The target is the flagellar assembly factor FliW of Clostridioides difficile. Its site combines nonpolar side chains on strands with neighbouring loops and several acidic residues, and the binder is a helical miniprotein of 68 residues.

Target sequence: MMKITLKKGILGFENLKEYELLDIENEDILKEFNSTEEDCIGFIVVSPFEIIKEYEIVLNQETIEKLEVKSPNDIMLLNIITVGQTLEESTVNMKAPIVINVRNNCGMQIILQDEEYSIWHPLLRGDGGC

Starting binder sequence: MMLTEFYFIVAALEEEAKRKGDYDEMVDSVFRLLKSFPEKIGKIFLAILERKYGKDPWFARLKEKYNN

Here is the predicted structure of the unmutated complex.
Amino acid sequence: MMKITLKKGILGFENLKEYELLDIENEDILKEFNSTEEDCIGFIVVSPFEIIKEYEIVLNQETIEKLEVKSPNDIMLLNIITVGQTLEESTVNMKAPIVINVRNNCGMQIILQDEEYSIWHPLLRGDGGC
Amino acid sequence: MMLTEFYFIVAALEEEAKRKGDYDEMVDSVFRLLKSFPEKIGKIFLAILERKYGKDPWFARLKEKYNN
């Protein structure tokens, strides 16, 4: 369990800054990211590298300064999942990762400028295609 | 459905069950909700509920129903 402070809150929940990252029993990839300020506010998250192997971000200077990033090795990424009626209908917001500096446990959600990344990326794309 | 939406549904059902003093409808409703998802997702939501509600008697009833 990690406690995370967001310098800039999640879209739609901007007033909530204190979170915890929790493991889910018998689940290696998906995790809970829950507000510690509001009992019923939380998100299922995944590392985007589990979804797109070559996922790439460039942090702007504001983000580097707010999160006090000293090295690329400081960074962990979490992307929010929306569960559909099937696994094929479940999506990951690849456009708005939560960037966390694991050295100080501060984070913020950023919006990527790359038009390639989608808010509704399929959770189960798989490597094989077709 | 995001986790927040799932949490709000469960919290609303719990509030009604507390008001009625009867958890039967809550257990049935949450069971049907979990079964409406793919099995992997339903198990994930069940594990999340266990972390939050694992000491509540109604959850023990739900878990038994889900595993049967």

However plausible they seem, all structures and binding effects described here are computed, not measured.

In the starting design, which is the first baseline, binder Leu3 and Thr4 lie along target residues Ile41 to Ile44. The binder's third helix sets Ile41, Phe45 and Ile48 against nonpolar surface, while its Arg51 and Lys52 form salt bridges with target Glu32 and Asp39.

The mutant M1F+I48K underperforms the baseline by a wide margin in silico. Binder Met1 originally shares a backbone hydrogen bond with target Val83, and Ile48 rests on target Ile24, Glu32 and Ile44. The mutant cannot be placed reliably. Burying a lysine between isoleucines is a plausible cause, although the mutations are not separated.

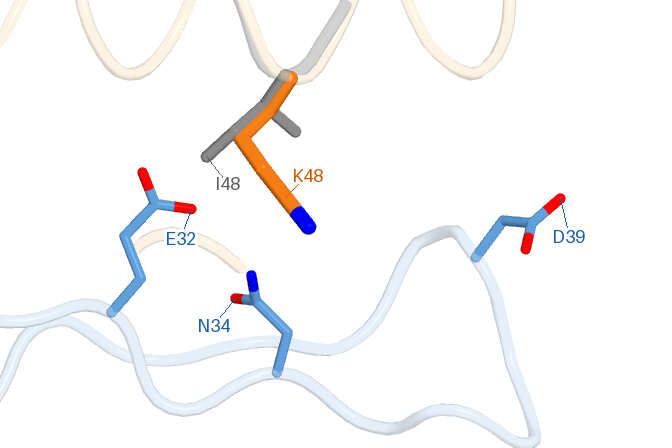
I48K near target Glu32, Asn34 and Asp39, with the old binder overlaid on the new pose, the old side chain gray, the new one orange and target residues blue. Here and below, any dashes link polar atoms that lie close in one sampled model; the description keeps to bonds found in a majority of the models.

P38T+K52H performs about as well as the baseline. Binder Pro38 leans on the target loop from Gln85 to Leu87; threonine keeps the Thr86 contact and makes a backbone hydrogen bond with Gln85. Binder His52 exchanges the bonds to target Asp39 for hydrogen bonds with Glu32 and Asn34, so gains and losses may cancel.

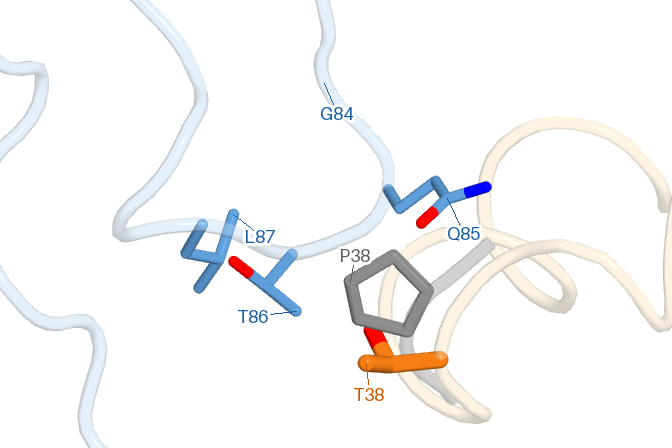
P38T beside target Gly84, Gln85, Thr86 and Leu87.

M2L+I48K underperforms heavily in silico. Binder Met2 normally lies against target Phe43, but no dependable pose emerges to show what leucine does. Because I48K recurs with a different partner, suspicion grows that position 48 needs a nonpolar side chain, despite the nearby target Glu32.

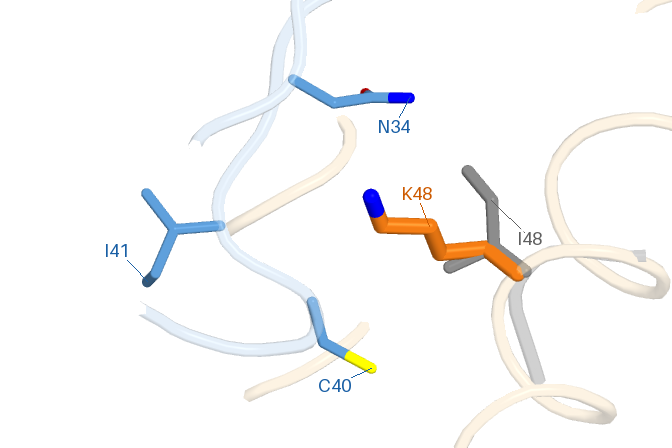
I48K with target Asn34, Cys40 and Ile41, the old binder superposed on the new pose.

With M2S+Y7L, computed performance is essentially unchanged. Binder Ser2 loses the contact with target Phe43, and Leu7 stays against target Cys40 without the tyrosine's hydrogen bonds to Glu32 and Asn34. These interactions appear dispensable here.

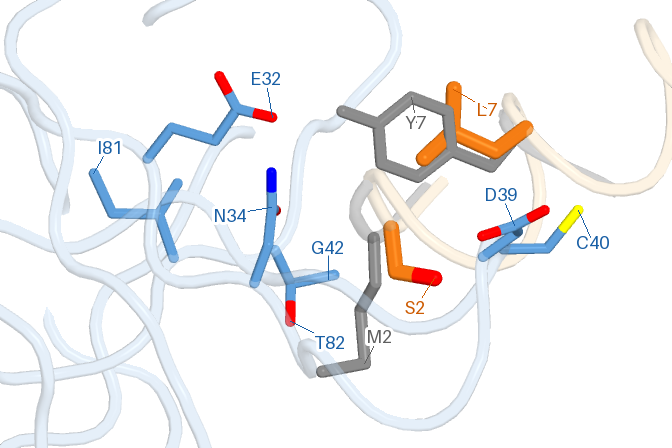
M2S+Y7L among target Glu32, Asn34, Cys40, Ile81 and Thr82.

M1H+F37Y underperforms in silico. Binder His1 settles on target Phe13 and Phe43, giving up the backbone bond to Val83, and binder Tyr37 lacks the phenylalanine's contact with that valine. Binder Thr4 also loses its backbone pairing with target Gly42, which suggests a less well seated amino terminus.

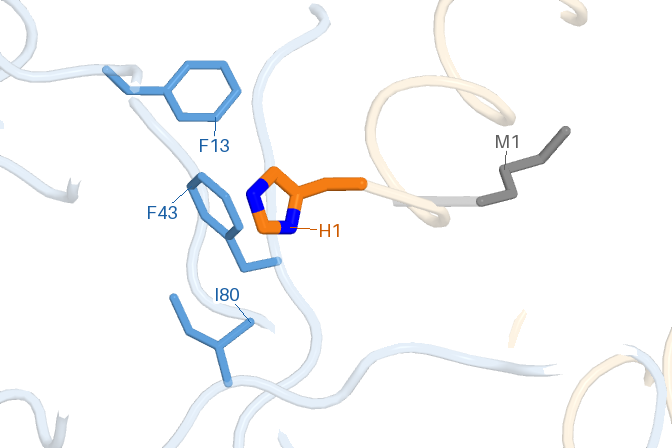
M1H near target Phe13, Phe43 and Ile80, the old binder superposed on the new pose.

The mutant L3V+R51V strongly underperforms in silico. In the baseline, binder Leu3 fits against target Gly42, Phe43 and Ile44, while Arg51 touches target Leu22 and pairs with Glu32. Valine shortens both side chains and removes the charge, but without a trustworthy pose the loss cannot be apportioned.

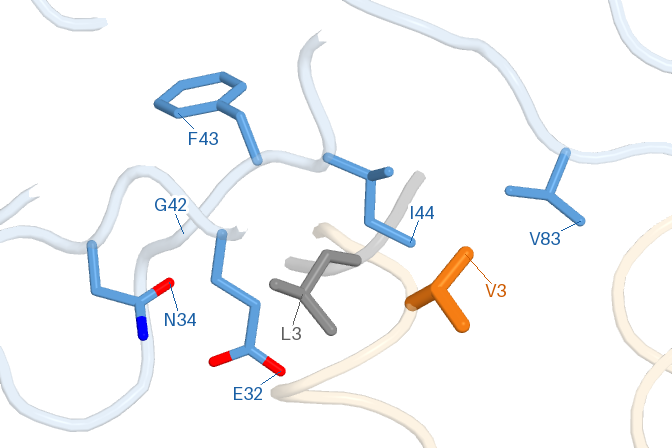
L3V facing target Gly42, Phe43, Ile44 and Val83.

In silico, M1W+S36H underperforms the baseline. Binder Trp1 retains the backbone bond to target Val83, and His36 hydrogen-bonds to target Gln85, which serine only grazes. Elsewhere, binder Tyr7 loses its bond to target Glu32 and Phe8 leaves target Cys40 and Ile41, perhaps outweighing the gain.

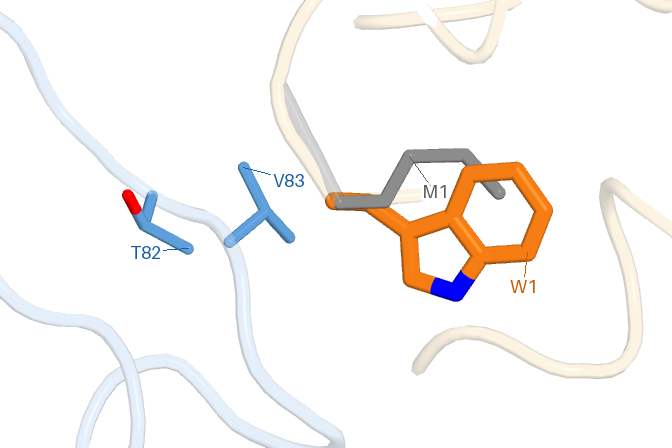
M1W beside target Thr82 and Val83.

L3P+T4V underperforms severely in silico and yields no credible complex. Binder Thr4 ordinarily touches target Phe13 and Ile41 and bonds to the Gly42 backbone through both its main chain and its hydroxyl. Valine lacks that hydroxyl, and proline removes the reach of Leu3 while constraining the backbone, so either could unseat this segment.

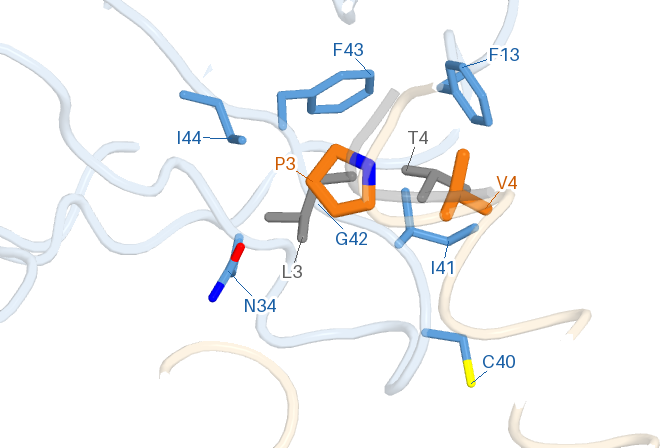
L3P+T4V alongside target Phe13 and Cys40 through Ile44.

L3M+R51Y also underperforms greatly in silico, with its placement left uncertain. Methionine offers a flexible, unbranched chain where binder Leu3 meets target Phe43 and Ile44, and tyrosine cannot reproduce the salt bridge to target Glu32. Shape, charge or both may be responsible.

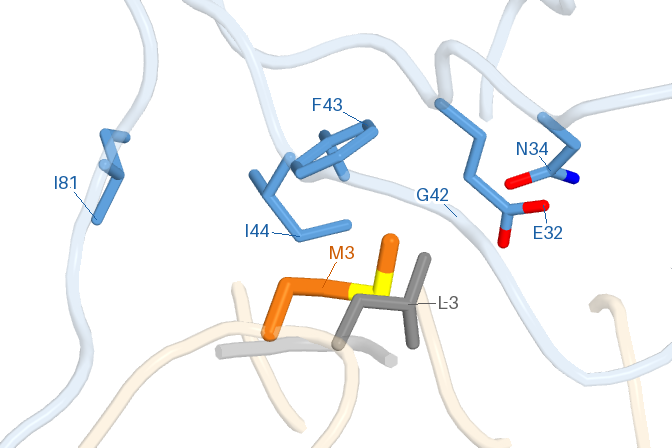
L3M near target Gly42, Phe43, Ile44 and Ile81.

The pair F8M+I41V underperforms in silico. Binder Met8 only brushes target Cys40 and Ile41, where phenylalanine sits closely. Binder Val41 still reaches target Val83 but no longer Leu87. Thinner nonpolar packing in both places is a reasonable explanation.

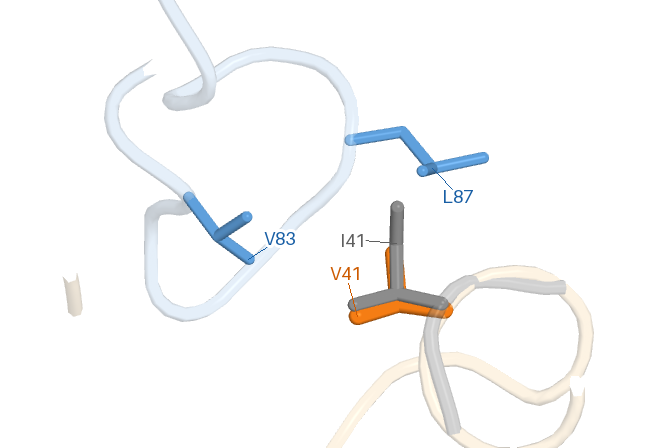
I41V opposite target Val83 and Leu87.

Y7M+A11N is level with the baseline in silico. Binder Met7 keeps target Cys40 but forfeits the hydrogen bonds to Glu32 and Asn34, while Asn11 meets that cysteine more fully than alanine does. Position 7 again seems to tolerate losing its hydroxyl.

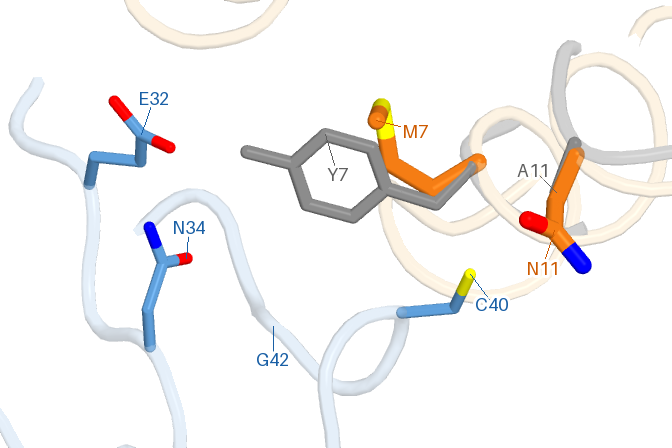
Y7M+A11N with target Glu32, Asn34, Cys40 and Gly42.

M2Q+D22S slightly outperforms the starting design in silico and becomes the baseline. Binder residue 2 moves from target Phe43 to Thr82, where glutamine both packs and forms a hydrogen bond, a natural match of polar groups. Binder residue 22 has no stable target contact before or after, although its contribution cannot be excluded.

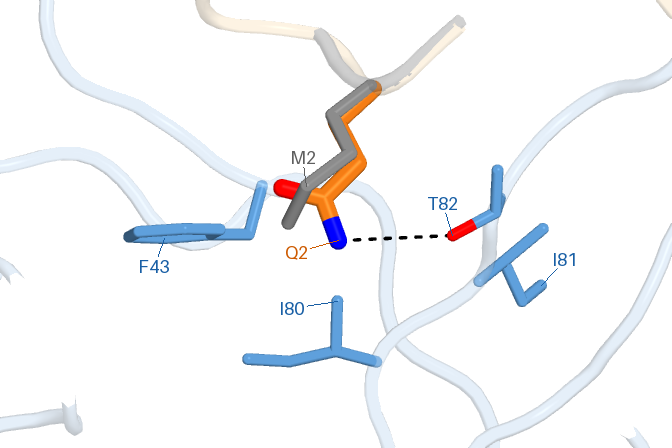
M2Q among target Phe43, Ile80, Ile81 and Thr82.

Against this baseline, T4S+Y7L underperforms in silico. Binder Ser4 preserves the bonds to target Gly42 but, lacking a methyl group, loses target Ile41. Binder Leu7 drops the bonds to target Glu32 and Asn34, and Gln2 loses its bond to target Thr82. Since Y7L is tolerated in an earlier mutant, T4S or the combination is the likelier cause.

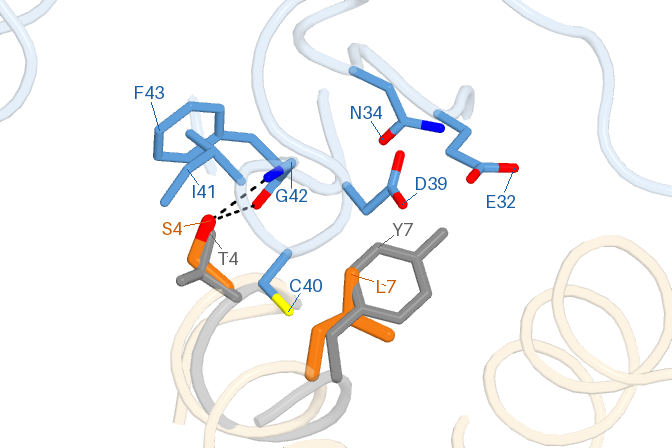
T4S+Y7L near target Glu32, Asn34, Cys40, Ile41 and Gly42.

Y7L+I41V likewise underperforms in silico. Binder Leu7 retains only target Cys40, and Val41 again falls short of target Leu87. Both mutants containing I41V lose ground, consistent with a need for the longer isoleucine.

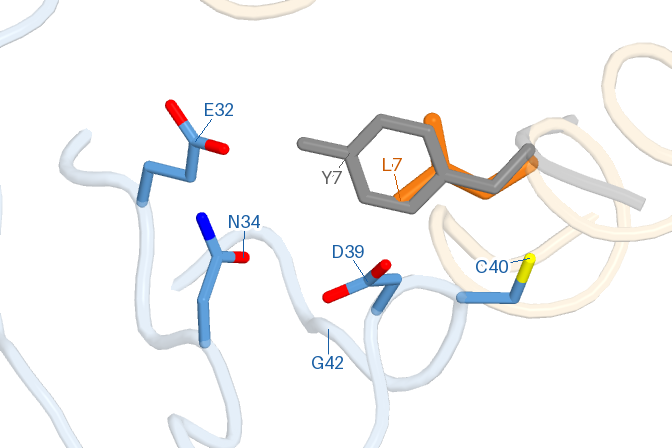
Y7L beside target Glu32, Asn34, Asp39, Cys40 and Gly42.

F31L+P38E outperforms the baseline by a large margin in silico, and both mutations are carried forward. Where proline only packs, binder Glu38 pairs its backbone with target Gln85, rests on Thr86 and hydrogen-bonds to the Leu87 backbone. Binder Phe37 shifts from target Val83 to Gly84 and Gln85, and Lys40 gains contact with target Leu87. Threonine at position 38 makes the same Gln85 bond without net benefit, so a carboxylate accepting a bond from the loop backbone may be what matters. Binder residue 31 has no steady target contact in either form, but F31L could help through internal packing.

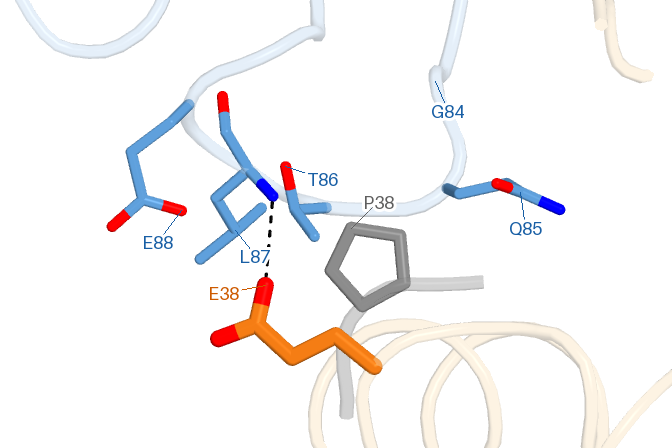
P38E along the target loop from Gly84 to Glu88.

Q2M+I41E underperforms the new baseline sharply in silico. Binder Met2 regains target Phe43 but loses the Thr82 hydrogen bond. Binder Glu41 keeps the isoleucine's contacts with target Val83, Thr86 and Leu87 and bonds to the Leu87 backbone, while binder Glu38 loses that bond. The carboxylates may compete, and burying a charge among nonpolar residues is probably costly.

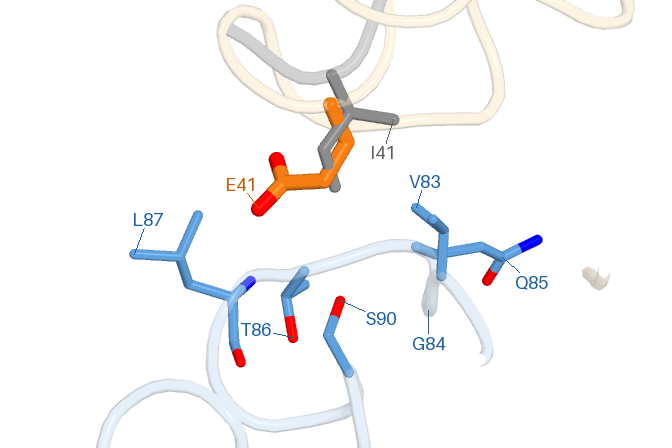
I41E near target Val83, Thr86, Leu87 and Ser90.

L34I+K65R makes no appreciable difference in silico. These conservative mutations lie in the binder's second and fourth helices, and neither position engages the target consistently before or after.

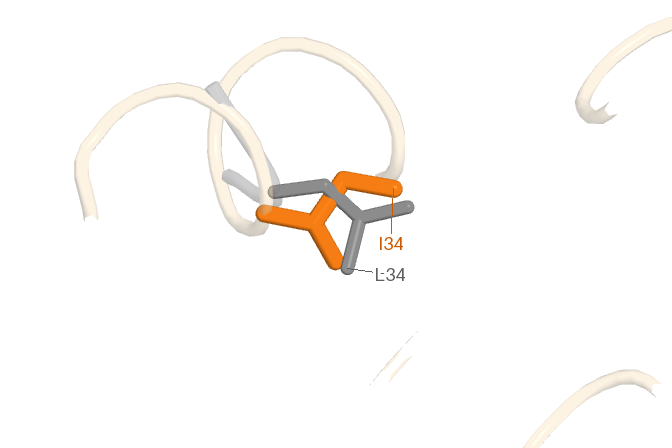
L34I, with no target residue near enough to draw.

M1I+L3F underperforms by a wide margin in silico. Binder Ile1 keeps the backbone bond to target Val83 and adds packing there, and Phe3 touches the same target residues as leucine, Gly42 to Ile44. However, binder Gln2 leaves target Thr82 and Phe8 leaves target Cys40. The bulkier ring or the branched first residue may displace its neighbours.

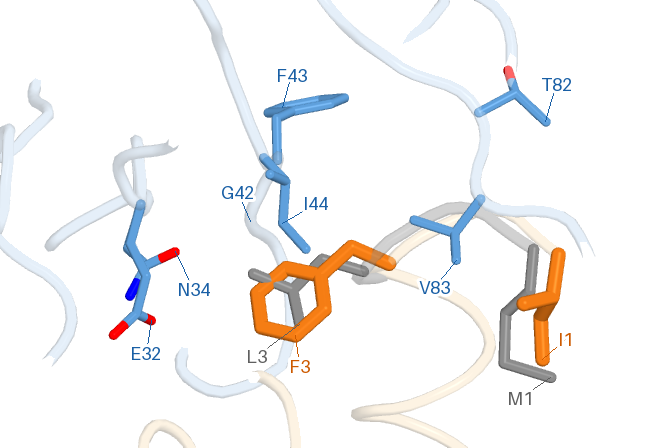
M1I+L3F with target Gly42, Phe43, Ile44, Thr82 and Val83.

L13G+D28E slightly outperforms the baseline in silico and is retained. These positions, in the binder's first and second helices, have no lasting target contact in either design, so the contacts do not explain the gain.

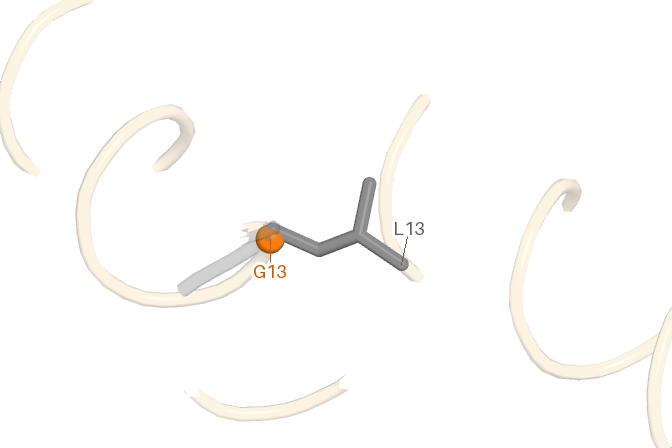
L13G, with no target residue close enough to show.

The best design overall is therefore M2Q+L13G+D22S+D28E+F31L+P38E, which far outperforms the starting design in silico and has a confidently predicted interface.

Final binder sequence: MQLTEFYFIVAAGEEEAKRKGSYDEMVESVLRLLKSFEEKIGKIFLAILERKYGKDPWFARLKEKYNN

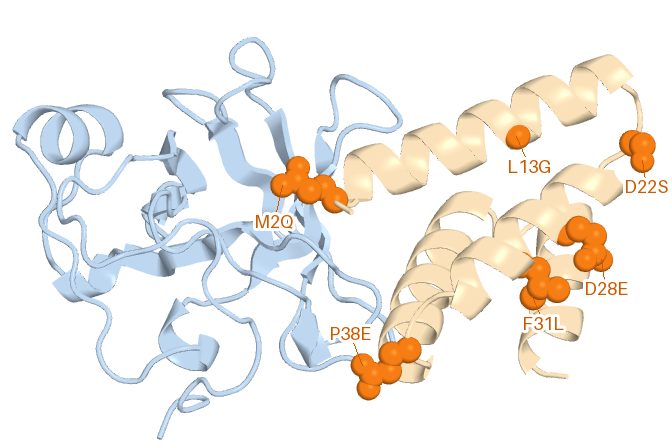
The final complex, with the target pale blue, the binder pale orange and side chains that differ from the start as orange spheres.

The predictions favor a binder whose amino terminus follows the target backbone, with residue 1 bonded to target Val83, leucine at position 3 against target Gly42 to Ile44, and threonine at position 4 bonded to target Gly42. They also favor a nonpolar face on the third helix, where binder Ile41, Phe45 and Ile48 cover target Val83, Leu87, Ile44 and Ile24, flanked by binder Arg51 paired with target Glu32. At the edges, the preferred designs carry polar side chains with specific partners: glutamate at position 38 for the target Leu87 backbone and, more tentatively, glutamine at position 2 for target Thr82. Binder positions 7 and 52 appear more permissive.

The changes to avoid, on these predictions, are charge at binder positions 41 and 48, shorter side chains at 4 and 41, a different shape at 3, and loss of the arginine at 51. Because every mutant carries a pair of mutations, each of these preferences remains an inference about predicted binding.